# Designing a minibinder against 8188_t:CDS:1

The target is 8188_t:CDS:1, from Mucoromycota.

Target sequence: MSTTQNRLNPGVPFSEFSNPKAELITENALNALDIYCPQPLCQSFILRQNLGSWVEKPKGKHEELQPYWRLTEMMDFENIGFLKTVELTGIKYLICADCDFGPLGYHETNAPENEYFIAADFVRYKKKNDNSSD

Starting binder sequence: MSYKEKLLRRFAEEILNRLKERGLKAKLIDMFIGKRYAKLAFYIYDEETKKYFELLAQIDLKTKRIVKKMKVEISKQ

Backbone model:
Amino acid sequence: MSTTQNRLNPGVPFSEFSNPKAELITENALNALDIYCPQPLCQSFILRQNLGSWVEKPKGKHEELQPYWRLTEMMDFENIGFLKTVELTGIKYLICADCDFGPLGYHETNAPENEYFIAADFVRYKKKNDNSSD
Amino acid sequence: MSYKEKLLRRFAEEILNRLKERGLKAKLIDMFIGKRYAKLAFYIYDEETKKYFELLAQIDLKTKRIVKKMKVEISKQ
Repeated sequence: MSTTQNRLNPGVPFSEFSNPKAELITENALNALDIYCPQPLCQSFILRQNLGSWVEKPKGKHEELQPYWRLTEMMDFENIGFLKTVELTGIKYLICADCDFGPLGYHETNAPENEYFIAADFVRYKKKNDNSSD
Repeated sequence: MSYKEKLLRRFAEEILNRLKERGLKAKLIDMFIGKRYAKLAFYIYDEETKKYFELLAQIDLKTKRIVKKMKVEISKQ
């Protein structure tokens, strides 16, 4: 058996955080960790820490609330893609710009506010290098 | 051709080659040159999914690196 991807760091999936609100959110309610594409052979850098706000929203039709990272500036993404607006709903689904994996989240083109939502459980997280100054 | 234009054409060739290696049809459609940042715009056709995209890549001219990529699905031209 060979381990051809030894040097890749795939990041930590949401399900491996035992207390996500304590581990993934800063005191200012922003993402504490950098966010990456979940595809193991891609791992594109999606969003820098301290940019997305934690919100809880329904996922699909089931009304169960799920965590999302909310952005109000499209240019805050490092790498992101947008699919065509879904007819009648006005929703654009978000994808990885590098590998096209998705959905990662959505944008409502008809909403009164300019908002972008990344599903917290669709992405992976990596801790900042501890040797960094500040 | 200016130094900035030569640099950006090199980046464009690299991006097009990588897209071609993924089996995608692509072409450079525009180049926007600012003081610190430049942008390259590409049309992309994915024959497997039948989807068209516009890709915008932003280059930091100081560090000579691609710093952002934004892709938008578009209608057939």

Every structure and every effect on binding described here is predicted by computation, not measured.

## 1. Candidate p.Glu73Gly

Problem: What happens when p.Glu73Gly removes a side chain from the binder's fourth strand?

Solution: The replacement is predicted to diminish binding greatly. Glu73 pairs backbone to backbone with target Phe82, rests against Leu83 and Lys84, and hydrogen-bonds to the Lys84 backbone. With glycine, the binder sits differently and this position only grazes target Glu108. Lost packing and a more flexible strand probably both contribute. The starting design remains the reference, the best design so far.

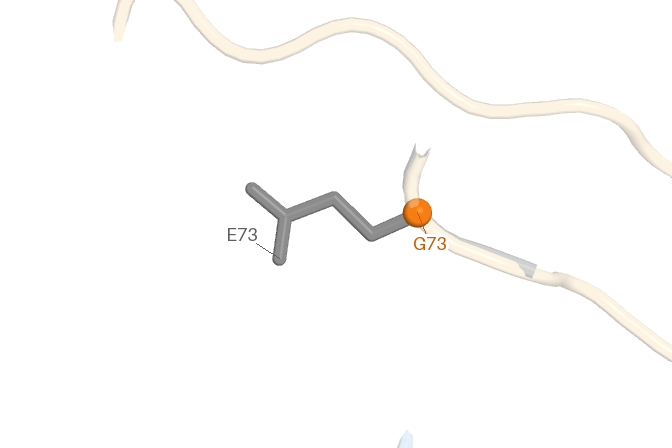
The p.Glu73Gly site, with the old binder laid onto the new pose, shows the old side chain in gray and the new residue in orange, while target residues, otherwise blue, are too distant to appear. Each close-up shows one of several predicted models, with close polar atoms joined by dashes; only those that persist from model to model count as bonds in the text.

## 2. Candidate p.Lys71Arg

Problem: Can arginine stand in for lysine on the same strand, as p.Lys71Arg?

Solution: This candidate is predicted to diminish binding sharply and is dropped. Lys71 pairs with the backbone of target Ile80 and Phe82, packs against Ala97, hydrogen-bonds to its backbone and forms a salt bridge with Asp100. In the shifted pose, Arg71 merely brushes target Lys59, Gly60 and Lys61, and binder Arg22 loses its own bridge to Asp100. The charge is unchanged, so side-chain shape seems to matter.

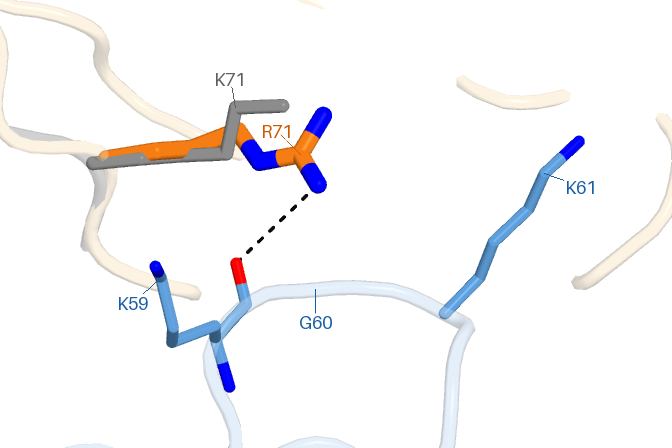
The p.Lys71Arg site appears with target Lys59, Gly60 and Lys61, the old binder laid onto the new pose.

## 3. Candidate p.Ser75Asp

Problem: What does p.Ser75Asp do in the loop after the binder's fourth strand?

Solution: It is predicted to boost binding. Ser75 hardly reaches target Lys84, whereas aspartate forms a salt bridge with it. Giving that positive side chain a negative partner is the likely benefit. This candidate becomes the reference.

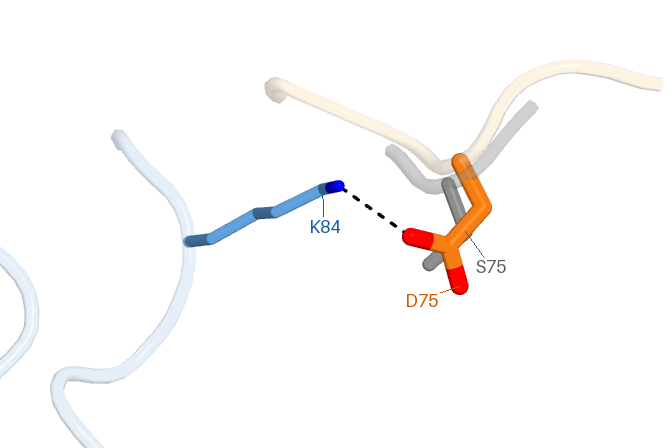
The p.Ser75Asp replacement is shown with target Lys84.

## 4. Candidate p.Lys68Leu

Problem: How does the binder's fourth strand take a hydrophobic residue, with p.Lys68Leu?

Solution: Poorly, as the replacement is predicted to diminish binding substantially. Lys68 lies against target Met75, hydrogen-bonds to the backbone of Met75 and Phe77, and forms a salt bridge with Glu78. Leucine packs against Met75 and Phe77 but has no amino group for the polar interactions, which probably explains the loss. Binder Arg22 also loses contact with target Cys99, and binder Phe53 with target Leu83. The reference keeps Lys68.

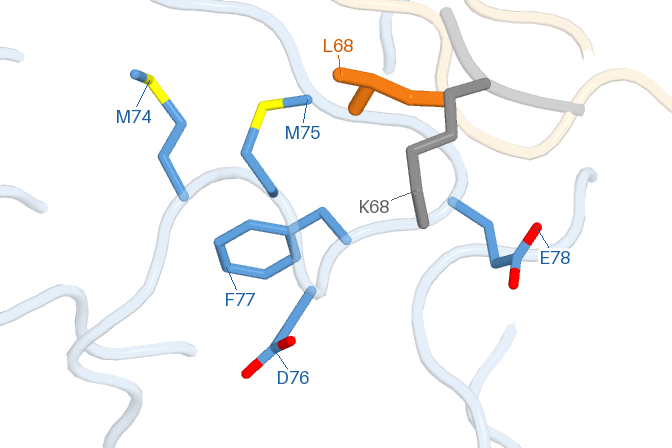
The p.Lys68Leu replacement is shown with target Met74, Met75, Asp76, Phe77 and Glu78.

## 5. Candidate p.Lys39Trp

Problem: What follows when p.Lys39Trp puts a large ring system on the binder's second strand?

Solution: The candidate is predicted to diminish binding greatly and is set aside. Neither residue touches the target consistently. Elsewhere, binder Lys68 gains packing against target Glu78 and binder Arg22 loses it against target Cys99, but these small changes do not explain so large an effect.

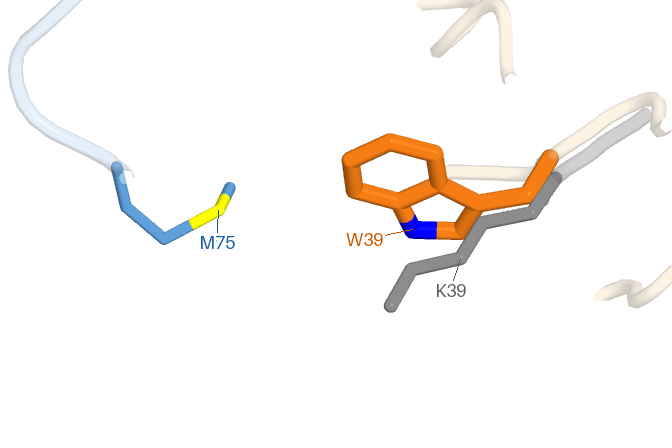
The p.Lys39Trp replacement is shown with target Met75.

## 6. Candidate p.Lys71Leu

Problem: Does an uncharged side chain suit binder position 71, as p.Lys71Leu?

Solution: The change is predicted to diminish binding severely, so the reference stands. No reliable pose emerges, leaving the new contacts unknown. Leucine cannot reproduce lysine's salt bridge to target Asp100 or its side-chain hydrogen bonding, a plausible cause.

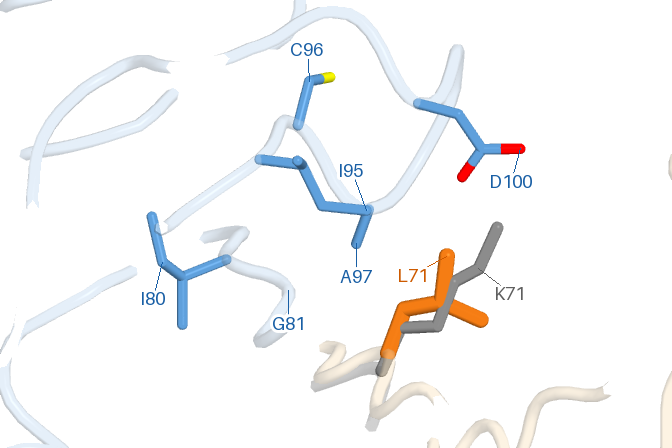
The p.Lys71Leu variant is laid onto the earlier design's pose, with target Ile80, Ile95, Ala97 and Asp100 among the residues drawn.

## 7. Candidate p.Met70Phe

Problem: What comes of an aromatic ring on the binder's fourth strand, with p.Met70Phe?

Solution: The ring is predicted to boost binding. In the reference, Met70 packs against target Met74 and Phe82, while Phe70 lies against Met74, Met75 and Ile80. A broad, rigid side chain may fit this hydrophobic patch between a target helix and strand better than flexible methionine does. The new reference carries Phe70 along with Asp75.

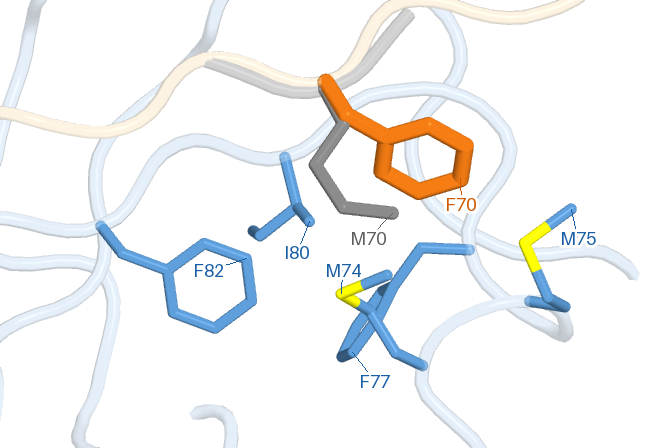
The p.Met70Phe replacement is shown with target Met74, Met75, Phe77, Ile80 and Phe82.

## 8. Candidate p.Val72Phe

Problem: How does a second ring fare two residues along, with p.Val72Phe?

Solution: This replacement is predicted to boost binding as well. Val72 only grazes target Phe82, but phenylalanine reaches far enough to pack against both Phe82 and Met74. Alternate residues of a strand point the same way, so Phe72 probably extends the hydrophobic surface that Phe70 presents. It joins the reference.

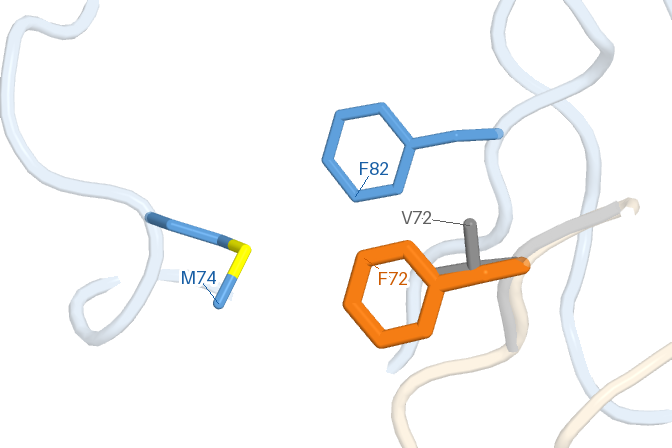
The p.Val72Phe replacement is shown with target Met74 and Phe82.

## 9. Candidate p.Lys71Leu

Problem: What does p.Lys71Leu do now that binder Phe70 and Phe72 flank it?

Solution: It is again predicted to diminish binding, though less steeply, and is not kept. Leu71 retains backbone pairing with target Ile80 and Phe82 and packing against Ala97. It lacks the hydrogen bond to Ala97 and the salt bridge to Asp100. The rings may help hold the pose, making the cost of losing lysine's charged tip easier to see.

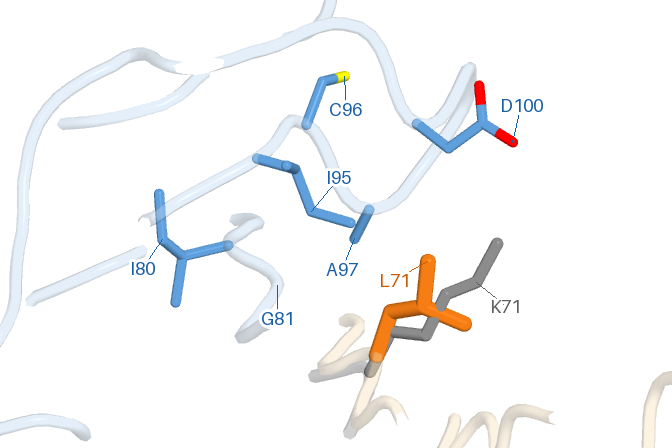
The p.Lys71Leu replacement is shown with target residues including Ile80, Ile95, Ala97 and Asp100.

## 10. Candidate p.Val67Ile

Problem: Does an extra methylene group on the binder's fourth strand matter, as in p.Val67Ile?

Solution: Predicted binding is essentially unchanged. Valine and isoleucine each make only glancing contact with target Glu78, so the added bulk appears to find nothing to fill. The reference keeps Val67.

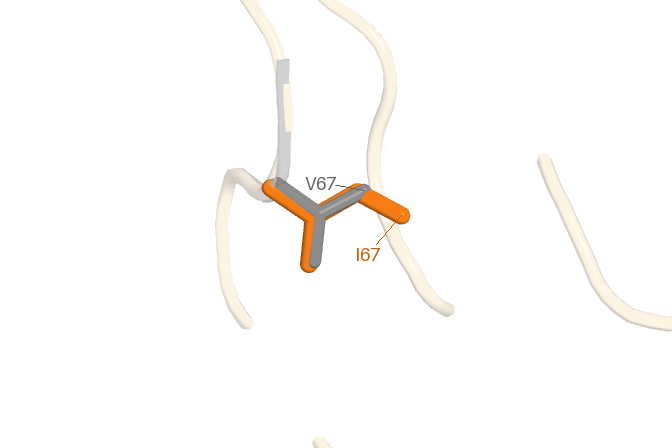
The p.Val67Ile replacement is shown with no target residue close enough to draw.

## 11. Candidate p.Lys27Arg

Problem: What is the effect of p.Lys27Arg on the binder's first strand?

Solution: The candidate is predicted to leave binding about the same and is not adopted. Neither side chain has a lasting contact with the target. The exchange that is costly at position 71 seems harmless away from the interface.

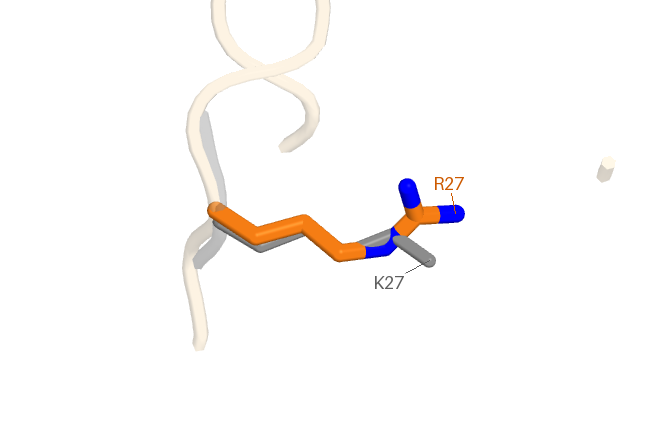
The p.Lys27Arg replacement is shown with no target residue in drawing range.

## 12. Candidate p.Lys68Leu

Problem: How does p.Lys68Leu fare in a binder that now carries Phe70 and Phe72?

Solution: Once more it is predicted to diminish binding greatly, and this time no dependable pose is found. The added hydrophobic packing apparently cannot make up for lysine's bonds to target Met75, Phe77 and Glu78. Lys68 stays in the reference.

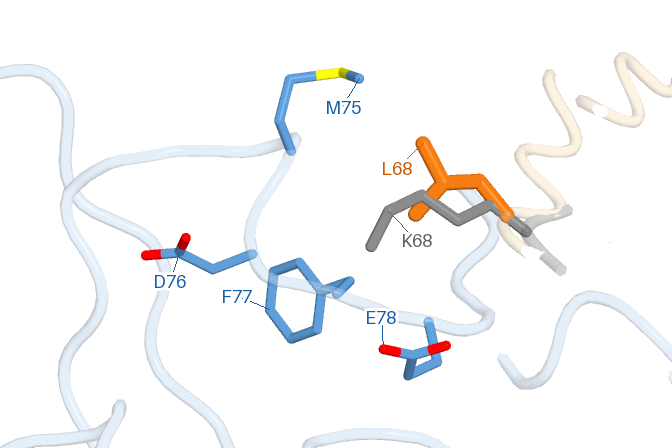
The p.Lys68Leu replacement is shown with target Met75, Asp76, Phe77 and Glu78.

## 13. Candidate p.Lys71Asp

Problem: What happens when p.Lys71Asp reverses the charge at binder position 71?

Solution: The reversal is predicted to diminish binding drastically and is discarded. The pose is too uncertain to interpret. In the reference arrangement, aspartate would bring a negative charge toward target Asp100, exchanging attraction for likely repulsion. Together with arginine and leucine, it suggests that this site needs both lysine's charge and its slender shape.

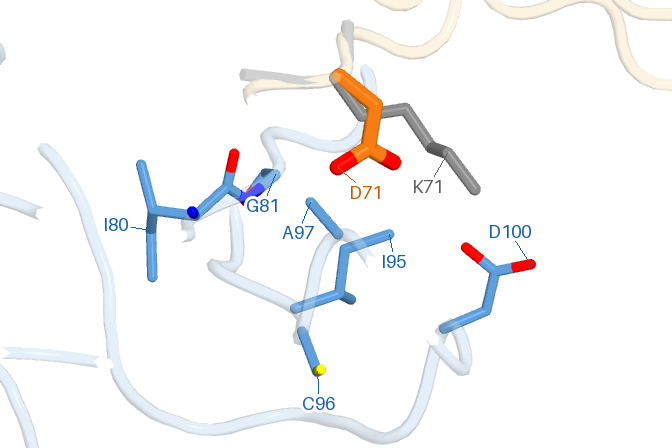
The p.Lys71Asp variant is laid onto the earlier design's pose, with target Ile80, Ile95, Ala97 and Asp100 among the residues drawn.

## 14. Candidate p.Lys25Ile

Problem: Does removing a charge from the binder's first strand, with p.Lys25Ile, make a difference?

Solution: No appreciable change in binding is predicted. Position 25 makes no persistent target contact with either residue, so there is seemingly little to gain or lose. The reference is unchanged.

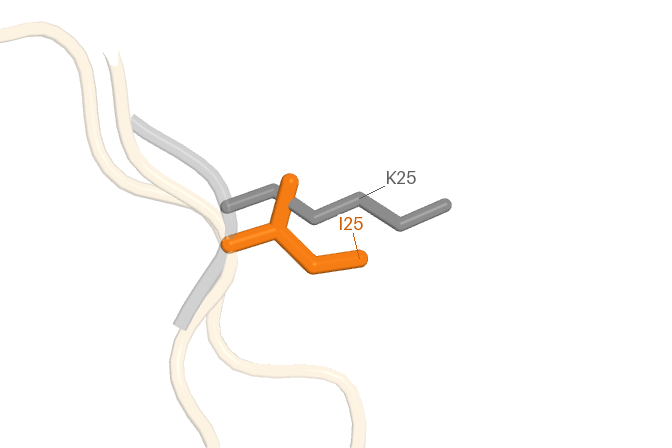
The p.Lys25Ile replacement is shown with no target residue near enough to appear.

## 15. Candidate p.Phe72Ile

Problem: Can a branched hydrophobic side chain serve at binder position 72, as p.Phe72Ile?

Solution: Isoleucine is predicted to diminish binding. Phe72 packs against target Met74 and Phe82, whereas Ile72 only skims Phe82, much as valine does. Hydrophobicity alone seems insufficient without the ring's reach, and the reference retains Phe72.

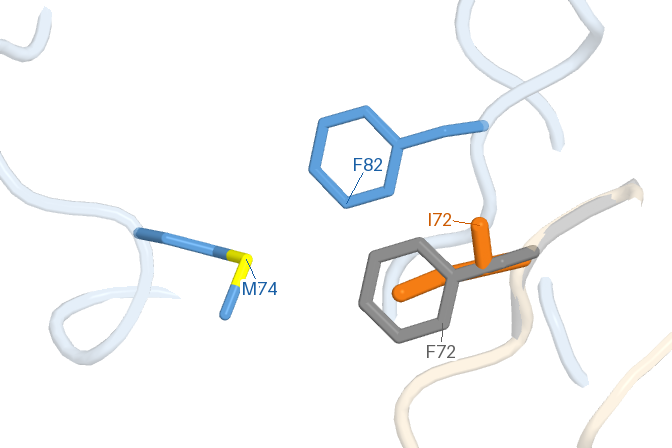
The p.Phe72Ile replacement is shown with target Met74 and Phe82.

## 16. Candidate p.Leu24Lys

Problem: What does a positive charge do in the loop after the binder's first helix, with p.Leu24Lys?

Solution: Binding is predicted to stay roughly level. Leu24 has no stable target contact, and Lys24 forms a salt bridge with target Asp100. However, binder Arg22 loses its bridge to that same residue, so the gain and loss probably cancel. The replacement is not carried forward.

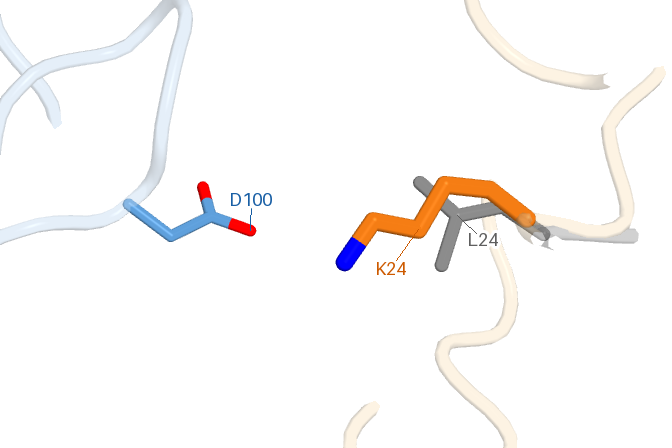
The p.Leu24Lys replacement is shown with target Asp100.

## 17. Candidate p.Ile74Leu

Problem: Does moving a side-chain branch matter in the loop after the binder's fourth strand, as in p.Ile74Leu?

Solution: The move is predicted to diminish binding. Both residues touch target Lys84 only lightly, but the neighboring binder Asp75 loses its salt bridge to Lys84. Isoleucine branches closer to the backbone than leucine and may hold the loop in a shape that positions Asp75. The reference keeps Ile74.

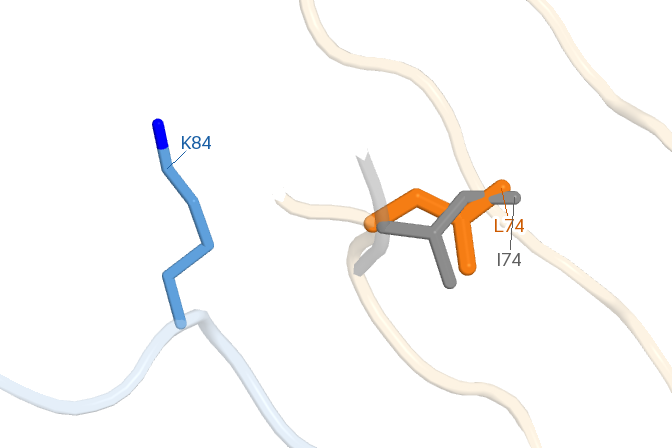
The p.Ile74Leu replacement is shown with target Lys84.

## 18. Candidate p.Ile74Val

Problem: What about a smaller side chain at the same position, with p.Ile74Val?

Solution: Valine is predicted to leave binding much as it is and is not adopted. It makes the same light contact with target Lys84, and the binder's Asp75 bridge survives. Valine shares isoleucine's branching at the beta carbon, supporting the inference that shape matters more than size here.

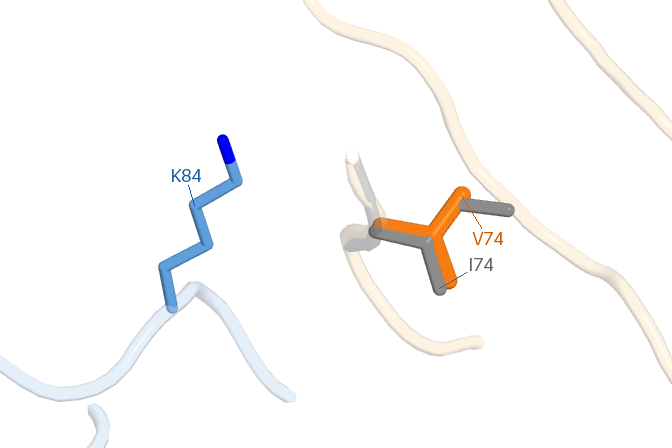
The p.Ile74Val replacement is shown with target Lys84.

## What the predictions favor

The best design is candidate 8, which combines p.Ser75Asp, p.Met70Phe and p.Val72Phe. It is predicted to bind far better than the starting design, with a confidently modelled interface.

Final binder sequence: MSYKEKLLRRFAEEILNRLKERGLKAKLIDMFIGKRYAKLAFYIYDEETKKYFELLAQIDLKTKRIVKKFKFEIDKQ

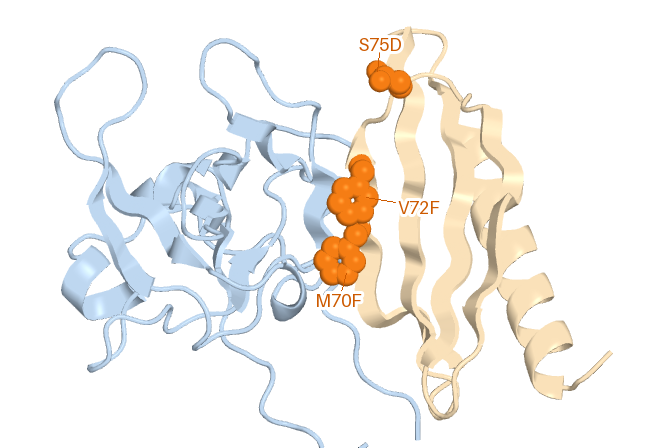
The final complex shows the target in pale blue and the binder in pale orange, with side chains that differ from the start as orange spheres.

The predictions favor a binder strand that pairs with the target backbone at Glu78, Ile80 and Phe82, here through binder Lys69, Lys71 and Glu73. On one face of that strand, phenylalanines at positions 70 and 72 cover target Met74, Met75, Ile80 and Phe82.

Around this hydrophobic patch, the predictions favor matched charges. Binder Lys68 meets target Glu78 and the nearby backbone, while Lys71 meets Ala97 and Asp100. Binder Lys69 and Arg22 form bridges to target Asp98 and Asp100 respectively, though neither is varied here. Binder Asp75 pairs with target Lys84, apparently helped by a beta-branched residue at position 74.

The changes to avoid are leucine at binder position 68, arginine, leucine or aspartate at 71, smaller aliphatic residues at 72, glycine at 73 and leucine at 74. Tryptophan at 39 is also disfavored, for reasons the contacts do not reveal. The replacements tried at 24, 25, 27 and 67 offer no predicted gain, and position 24 shows that a new salt bridge may add nothing when it displaces an existing one.